# Editing a minibinder against ribosomal silencing factor RsfS

The target is ribosomal silencing factor RsfS from the Terrabacteria group.

Target sequence: MSTHQSLAWALKAANAAEAKKGEDILILDMQDVTLVADYFVIVSGHNVIQVESIADAVEEALAEFGAELLHRSGRDRAHWVLLDYGSVVVHVFTDQERVYYNLERLWGDARWVPRKEAATIGGHVPPGSLAPS

Starting binder: MRRRRMTNKELLIELGKAIRRMIDDGYDEAHLRVYKRALKEQGKRVLKDMGEEVAKVERLEIGDDTLRFEAKDEDGRPIAVYEVKDGKVRRIQ

Predicted starting complex, target first:
């Protein structure tokens, strides 16, 4: 339950979402913005079917990684599925729902965590390697 | 092109609006919980900016154009009730 574990969960979720063709994947560092979570992961799907597929893949990947899902919100055919892991919250949206709620603007003070460095280190997401400013 | 940082009060107002939209769109309590926790935390920050000695914020009432909440001390005793309306935060009880 360390900060490094929370980042590892966020990166694992982002990679699982990408594997299901999730788009515009964003990790927000919430640690200095709110006490609700350490990280938000935001991803788009093209339609409610893909949103559900992405959410299911994220849930499976994080369960294999040992993360406990506290709450899943968003019913079948949902335009916004929320997966609450406590220190990490994953948001899977259709494009239209994402634009409407505009979480990136709402949480504009949060730092964006770059994913590219982890993707270039041999396919594993090492803790802490994605935090350059 | 850098976005201006929202003040603590501005973020409180925007969180209330977002939760109102979520309620209107039929999202359930499990979906809202994350944002309600953030709203309570943000309410505490705003009250501390105003000089209040607050331990926690509870009893959110999220209306169409108002937000009300209760401030409590460390013992869970009510201190005051606040209302956010028209971009202003004021004590109403």
């Amino acid at each position: 339950m360390s900060t490094h574990q929370s980042l590892a969960w966020a990166l694992k979720a982002a990679n699982a979402a990408e594997a299901k063709k999730g788009e515009d994947i964003l990790i927000l560092d919430m640690q200095d913005v709110t006490l609700v979570a350490d990280y938000f992961v935001i991803v788009s799907g093209h339609n409610v079917i893909q949103v559900e597929s992405i959410a299911d893949a994220v849930e499976e990947a994080l369960a294999e990684f040992g993360a406990e899902l506290l709450h899943r919100s968003g019913r079948d055919r949902a335009h916004w599925v929320l997966l609450d892991y406590g220190s990490v919250v994953v948001h899977v949206f259709t494009d239209q729902e994402r634009v409407y709620y505009n979480l990136e603007r709402l949480w504009g003070d949060a730092r964006w965590v770059p994913r590219k460095e982890a993707a270039t280190i041999g396919g594993h997401v090492p803790p802490g390697s994605l935090a350059p400013s | 092109m850098r976005r201006r940082r929202m003040t603590n009060k501005e973020l409180l107002i925007e969180l209330g609006k977002a939760i109102r939209r979520m309620i209107d769109d039929g999202y359930d309590e499990a979906h809202l919980r994350v944002y309600k926790r953030a709203l309570k935390e943000q309410g505490k920050r705003v009250l501390k900016d105003m000089g209040e000695e607050v331990a926690k914020v509870e009893r959110l009432e999220i209306g169409d154009d108002t937000l009300r909440f209760e401030a409590k001390d460390e013992d869970g005793r009510p201190i005051a009730v606040y209302e956010v309306k028209d971009g202003k935060v004021r004590r109403i009880q």

Every structure and outcome here is a computed prediction, and none has been tested by experiment.

## The N-terminal loop and the two contact helices

Step 1. With R3K/L11S in place, the binder is predicted to bind about as well as the starting design, which stays the parent sequence. Binder R3, in the N-terminal loop, only grazes the target, and K3 makes no lasting contact. On helix 1, serine gives up the contact between binder L11 and target L106, while binder R21 gains a hydrogen bond to target Y100. Neither original side chain looks essential.

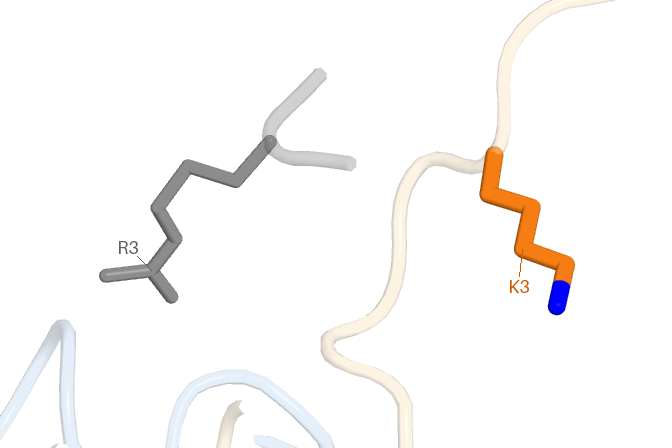
R3K, with the old binder laid onto the new pose, the old side chain gray and the new one orange; target residues, blue in other close-ups, are too distant to be drawn. Here and below, any dashes link polar atoms that lie close in one sampled model; the discussion ignores those that don't recur across predictions.

Step 2. Next is R3N/Y35E, probably looser than the parent sequence in the prediction, and dropped. Binder Y35 on helix 2 nestles among target W80, H91, L103 and W107, whereas glutamate reaches only W80. Since position 3 has little contact to lose, the likelier cause is putting a charge where a ring filled a largely hydrophobic site.

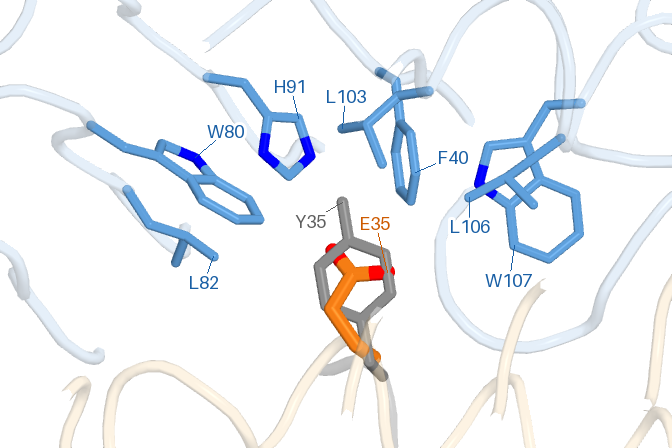
Y35E with target F40, W80, L82, H91, L103, L106 and W107.

Step 3. The M22I variant is expected to bind less tightly than the parent sequence, so methionine stays. Both side chains lie against target W80 and Y101, but with isoleucine, binder Y35 loses touch with target H91 and W107. A β-branched residue on helix 1 may change how the neighbouring helix sits, so it pays to look beyond the edited position.

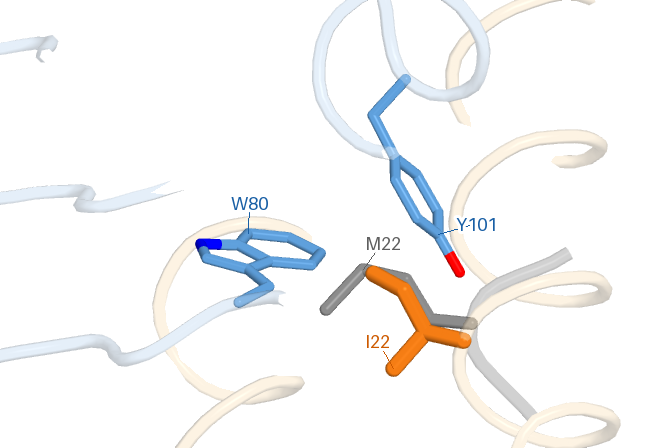
M22I beside target W80 and Y101.

Step 4. With A30G/R37Y on helix 2, predicted binding is about the same, and the parent sequence stands. Glycine, like alanine, merely brushes the region around target S73. Tyrosine keeps the arginine's contact with target V36 and adds target L35, but binder E41 stops resting against L35. The gain and loss may cancel.

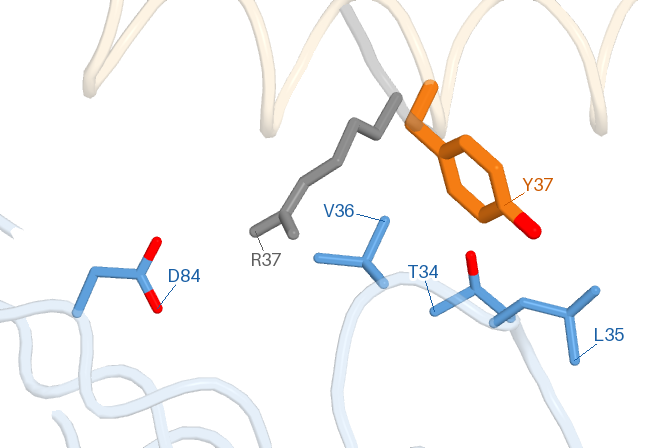
R37Y near target T34, L35, V36 and D84.

Step 5. R21W/H31Q/R77K/R91K comes out far looser in the prediction and is discarded. In the parent sequence, binder R21 lies along target Y100 and Y101, and binder H31 hydrogen-bonds to target S73 while touching W80 and L82. Binder R77 and R91 have no stable target contacts, making the first two edits the stronger suspects. The variant cannot be placed reliably, so its contacts offer no explanation.

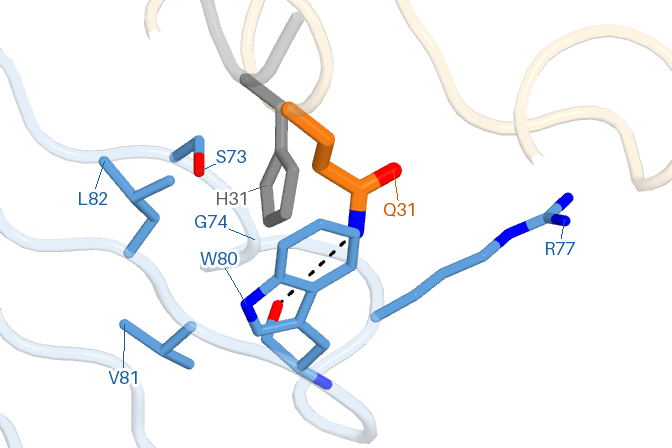
H31Q with target S73, G74, R77, W80, V81 and L82.

Step 6. The E14D/D25A/Y27S/R37F variant is expected to bind far less tightly and is also dropped. Its binding mode is uncertain. The edits remove binder D25, which hydrogen-bonds to target Y101, and binder Y27, a loop residue that covers target W80 and Y101 and bonds to E97. Shortening both could undermine this patch, though the other two edits may contribute.

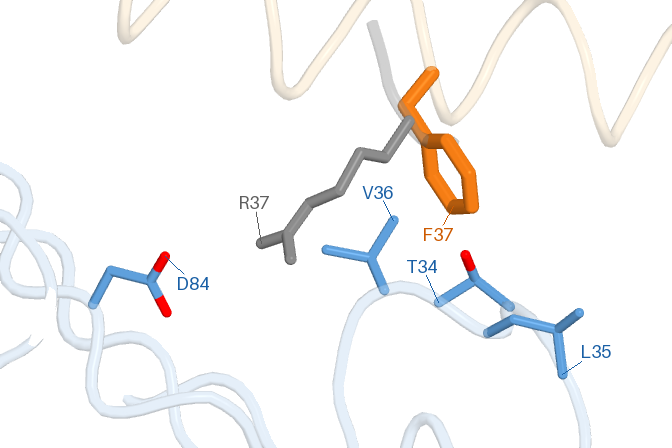
R37F near target T34, L35, V36 and D84.

Step 7. With Y35V/R45A, the binder is predicted to bind far worse, and neither edit is kept. Valine only skims target W80, leaving the tyrosine's site largely empty, and alanine loses the hydrogen bond from binder R45 to the target V33 backbone. Binder R5, M6 and R21 lose contacts too. Valine is hydrophobic but probably too short here, although its effect is not separated from that of R45A.

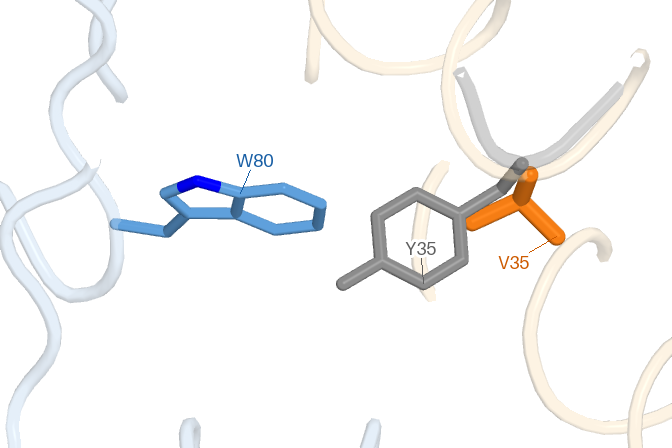
Y35V and target W80, with the old binder laid onto the new pose.

## The target's loops and the rim of the interface

Step 8. M6R is predicted to be tighter than the parent sequence and is carried forward. Methionine simply leans on target L106. Arginine hydrogen-bonds to the backbone of target R105 and L106 and makes a backbone hydrogen bond with D109. A target helix ends here, and the free carbonyls at a helix end are natural partners for a positively charged donor.

Elsewhere, binder R5 gains a bond to the target D32 backbone, binder Y35 bonds to target H91, and binder A38 meets target V36. This single edit plausibly anchors the loop and helps seat the rest.

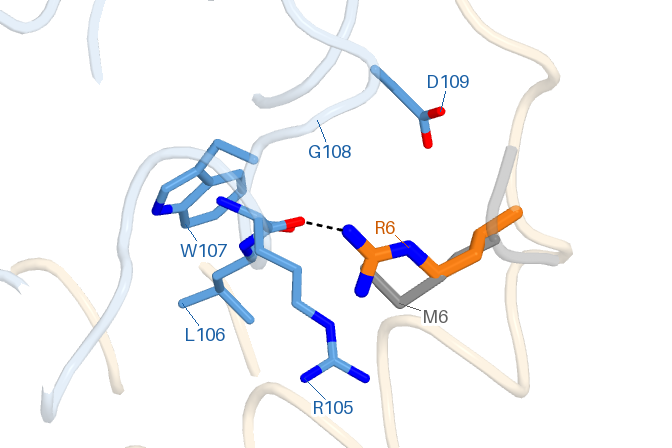
M6R with target R105, L106, W107, G108 and D109.

Step 9. The E41D variant is expected to bind about as well as the new parent sequence and is not adopted. The shorter acid on helix 2 still touches target L35 and bonds to its backbone, but lets go of target T34. Binder R45 also loses its bond to target V33. Those peripheral contacts appear dispensable, which points further toward Y35V as the problem in step 7.

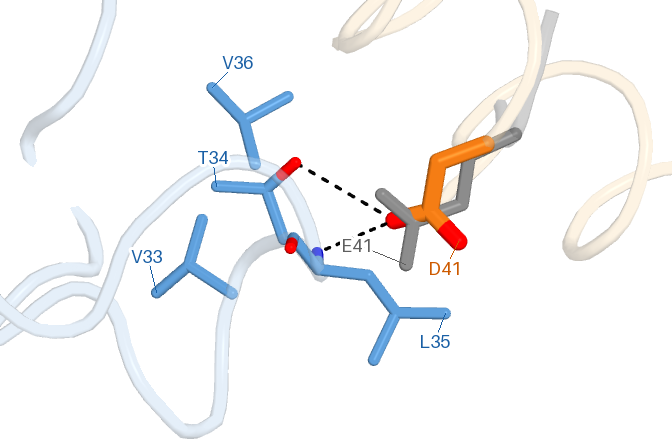
E41D beside target V33, T34, L35 and V36.

Step 10. With R4V/L11G/A18V/Y27D in place, predicted binding is far worse, so the parent sequence stays. Binder D27 bonds to target Y101, but it gives up the ring's contact with W80 and puts a negative charge near target E97. That repulsion is a plausible cause, and glycine at position 11 may also destabilize helix 1. Position 4 remains marginal, and a closer contact between binder V18 and target L106 does not rescue the set.

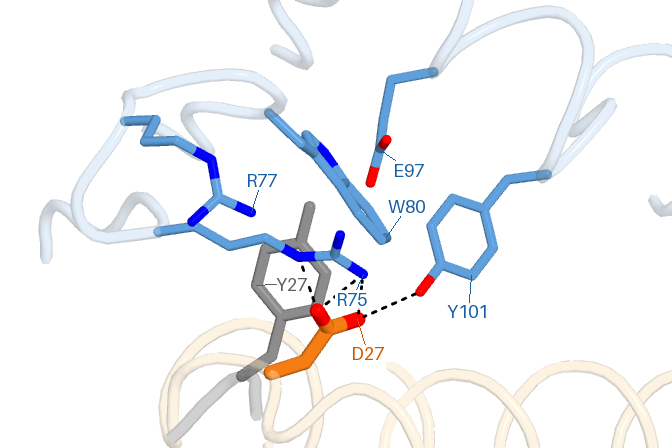
Y27D with target R75, R77, W80, E97 and Y101.

Step 11. E14D/A30V comes out tighter in the prediction, and both edits join the parent sequence. Binder position 14 hardly reaches target L106 with either acid. At position 30, valine settles against target H71 and S73, where alanine only grazed S73. The added surface makes valine the likelier contributor, but neither edit is tested alone.

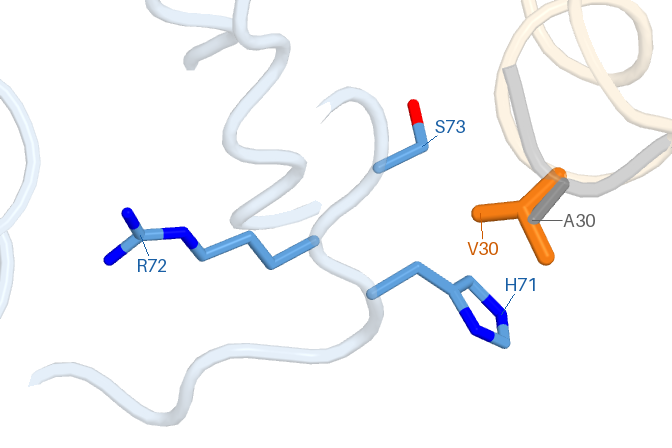
A30V beside target H71, R72 and S73.

Step 12. The R6M/M22N/D25T/V34A variant is expected to bind far less tightly and is discarded. It undoes the arginine from step 8, puts a polar residue where binder M22 met target W80 and Y101, and replaces the aspartate bonded to Y101. It also trims binder V34, which rested on target L82 and D84. No dependable pose emerges, so the damage cannot be apportioned.

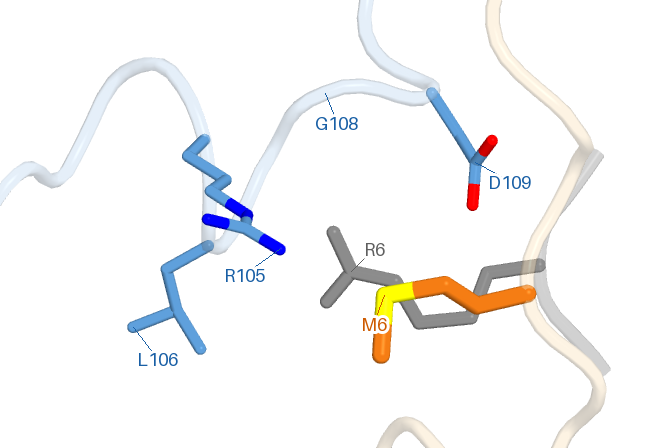
R6M with target R105, L106, G108 and D109, the variant laid onto the earlier design's pose.

## The patch around target W80 and Y101, and its flanks

Step 13. With A18F/Y27Q/H31T/E41D in place, the binder is predicted to bind better, and all four edits are carried forward. Binder A18 reached only target L106, whereas phenylalanine spans W80, Y101, L103 and L106, a hydrophobic surface well suited to a ring. Binder Q27 preserves the tyrosine's contacts with target W80, Y101 and E97 and adds a hydrogen bond to Y101, all without bringing a charge.

Binder T31 retains the bond to target S73 and the contacts with W80 and L82, and binder D41 behaves as in step 9. Nearby, binder M22 loses target Y101, while binder D25 bonds to target Y100 and no longer sits close to the like-charged E97. F18 is an attractive explanation, but the gain belongs to the combination.

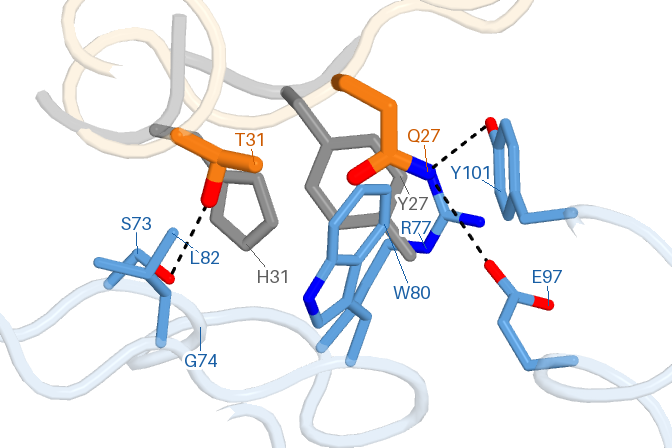
Y27Q and H31T with target S73, W80, L82, E97 and Y101.

Step 14. R5Q/G26E is probably indistinguishable from the parent sequence in predicted binding and is not kept. Binder Q5 still touches target D109 but loses the arginine's salt bridge and hydrogen bond to target D32. Binder E26 makes a backbone hydrogen bond with target R77, which glycine scarcely reached. Either these loop changes offset each other or neither matters much.

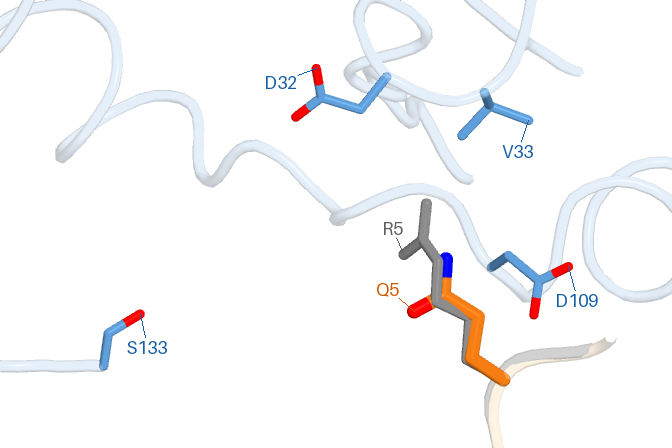
R5Q near target D32, V33, D109 and S133.

Step 15. The M1S/Y35M variant is expected to bind about as well as the parent sequence, which is retained. Binder position 1 has no steady contact either way. Binder Y35 touches target W80, H91, L103, L106 and W107, and methionine keeps only L103, so the contacts do not explain the tie. A long, uncharged side chain may suffice where glutamate and valine apparently do not, or binder F18 may now share the load.

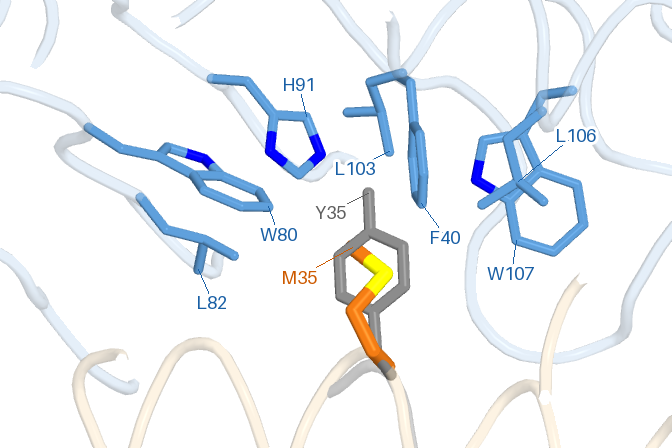
Y35M with target F40, W80, L82, H91, L103, L106 and W107.

Step 16. With R6K/F18H/Q27Y/V30K, predicted binding is worse, and the edits are dropped. Binder K6 maintains backbone hydrogen bonding but lacks the arginine's salt bridge to target D109. The more polar binder H18 loses target W80 and L103, and binder Y27 lacks the glutamine's bond to target Y101. Binder K30 holds target H71 but leaves S73. Any of these losses could contribute.

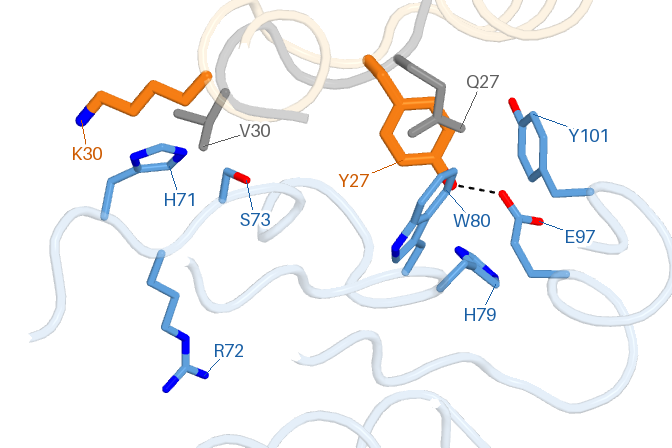
Q27Y and V30K with target H71, S73, W80, E97 and Y101.

Step 17. M1I/Q27Y/V34T/R45T is modelled as looser than the parent sequence and is set aside. Tyrosine again forfeits the hydrogen bond to target Y101, while binder positions 1 and 45 have little contact to lose. Binder T34 keeps target L82, adds V89 and bonds to H71 and D84. Those bonds may not repay the cost of stripping water from a hydroxyl, or Q27Y may be responsible. Extra contacts alone do not ensure a better prediction.

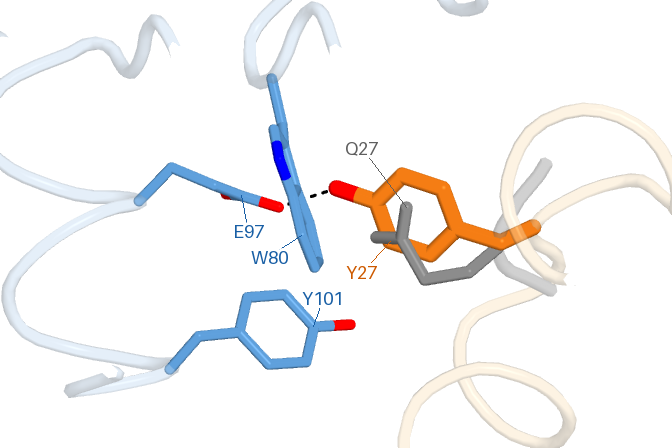
Q27Y beside target W80, E97 and Y101.

## The whole interface

The best design is the one from step 13, carrying M6R/E14D/A18F/Y27Q/A30V/H31T/E41D. It is predicted to bind far better than the start, and its interface is modelled with confidence.

Final binder: MRRRRRTNKELLIDLGKFIRRMIDDGQDEVTLRVYKRALKDQGKRVLKDMGEEVAKVERLEIGDDTLRFEAKDEDGRPIAVYEVKDGKVRRIQ

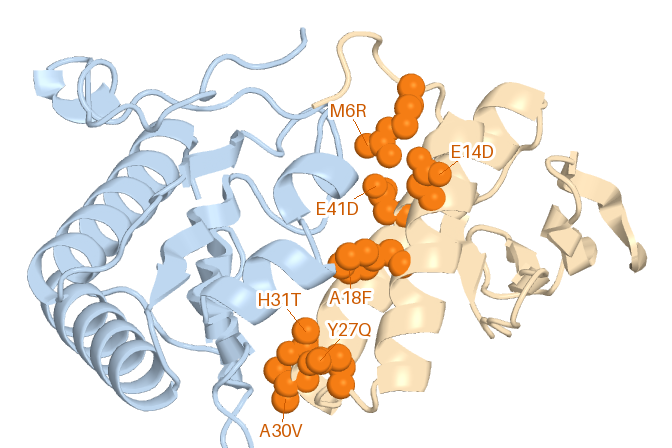
The final complex, with the target pale blue, the binder pale orange and the side chains that differ from the start as orange spheres.

The predictions favor a binder that covers target W80, Y101, L103, L106 and W107 with large hydrophobic side chains. Here that job falls to binder L15, F18, M22 and Y35. Methionine is preferred to isoleucine at position 22, and it is tolerated at 35 in the design containing F18.

Around that core, the predictions favor arginine at binder position 6, bonding to the target backbone near L106 and pairing with D109. It is the only gain traced to a single edit. Support for the others comes from combinations: a neutral glutamine at 27 bridging target E97 and Y101, valine at 30 against target H71 and S73, and threonine at 31 bonding to S73. Binder R21 and D25 hold target Y100 and Y101, and binder V34 covers target L82. All three are probably worth keeping, though they are only ever changed alongside other residues.

Binder positions 1, 3, 5, 26, 37 and 41 look more forgiving. The predictions argue against an acid at 27 beside target E97, a charged or short side chain at 35, and polar replacements at 18 or 22.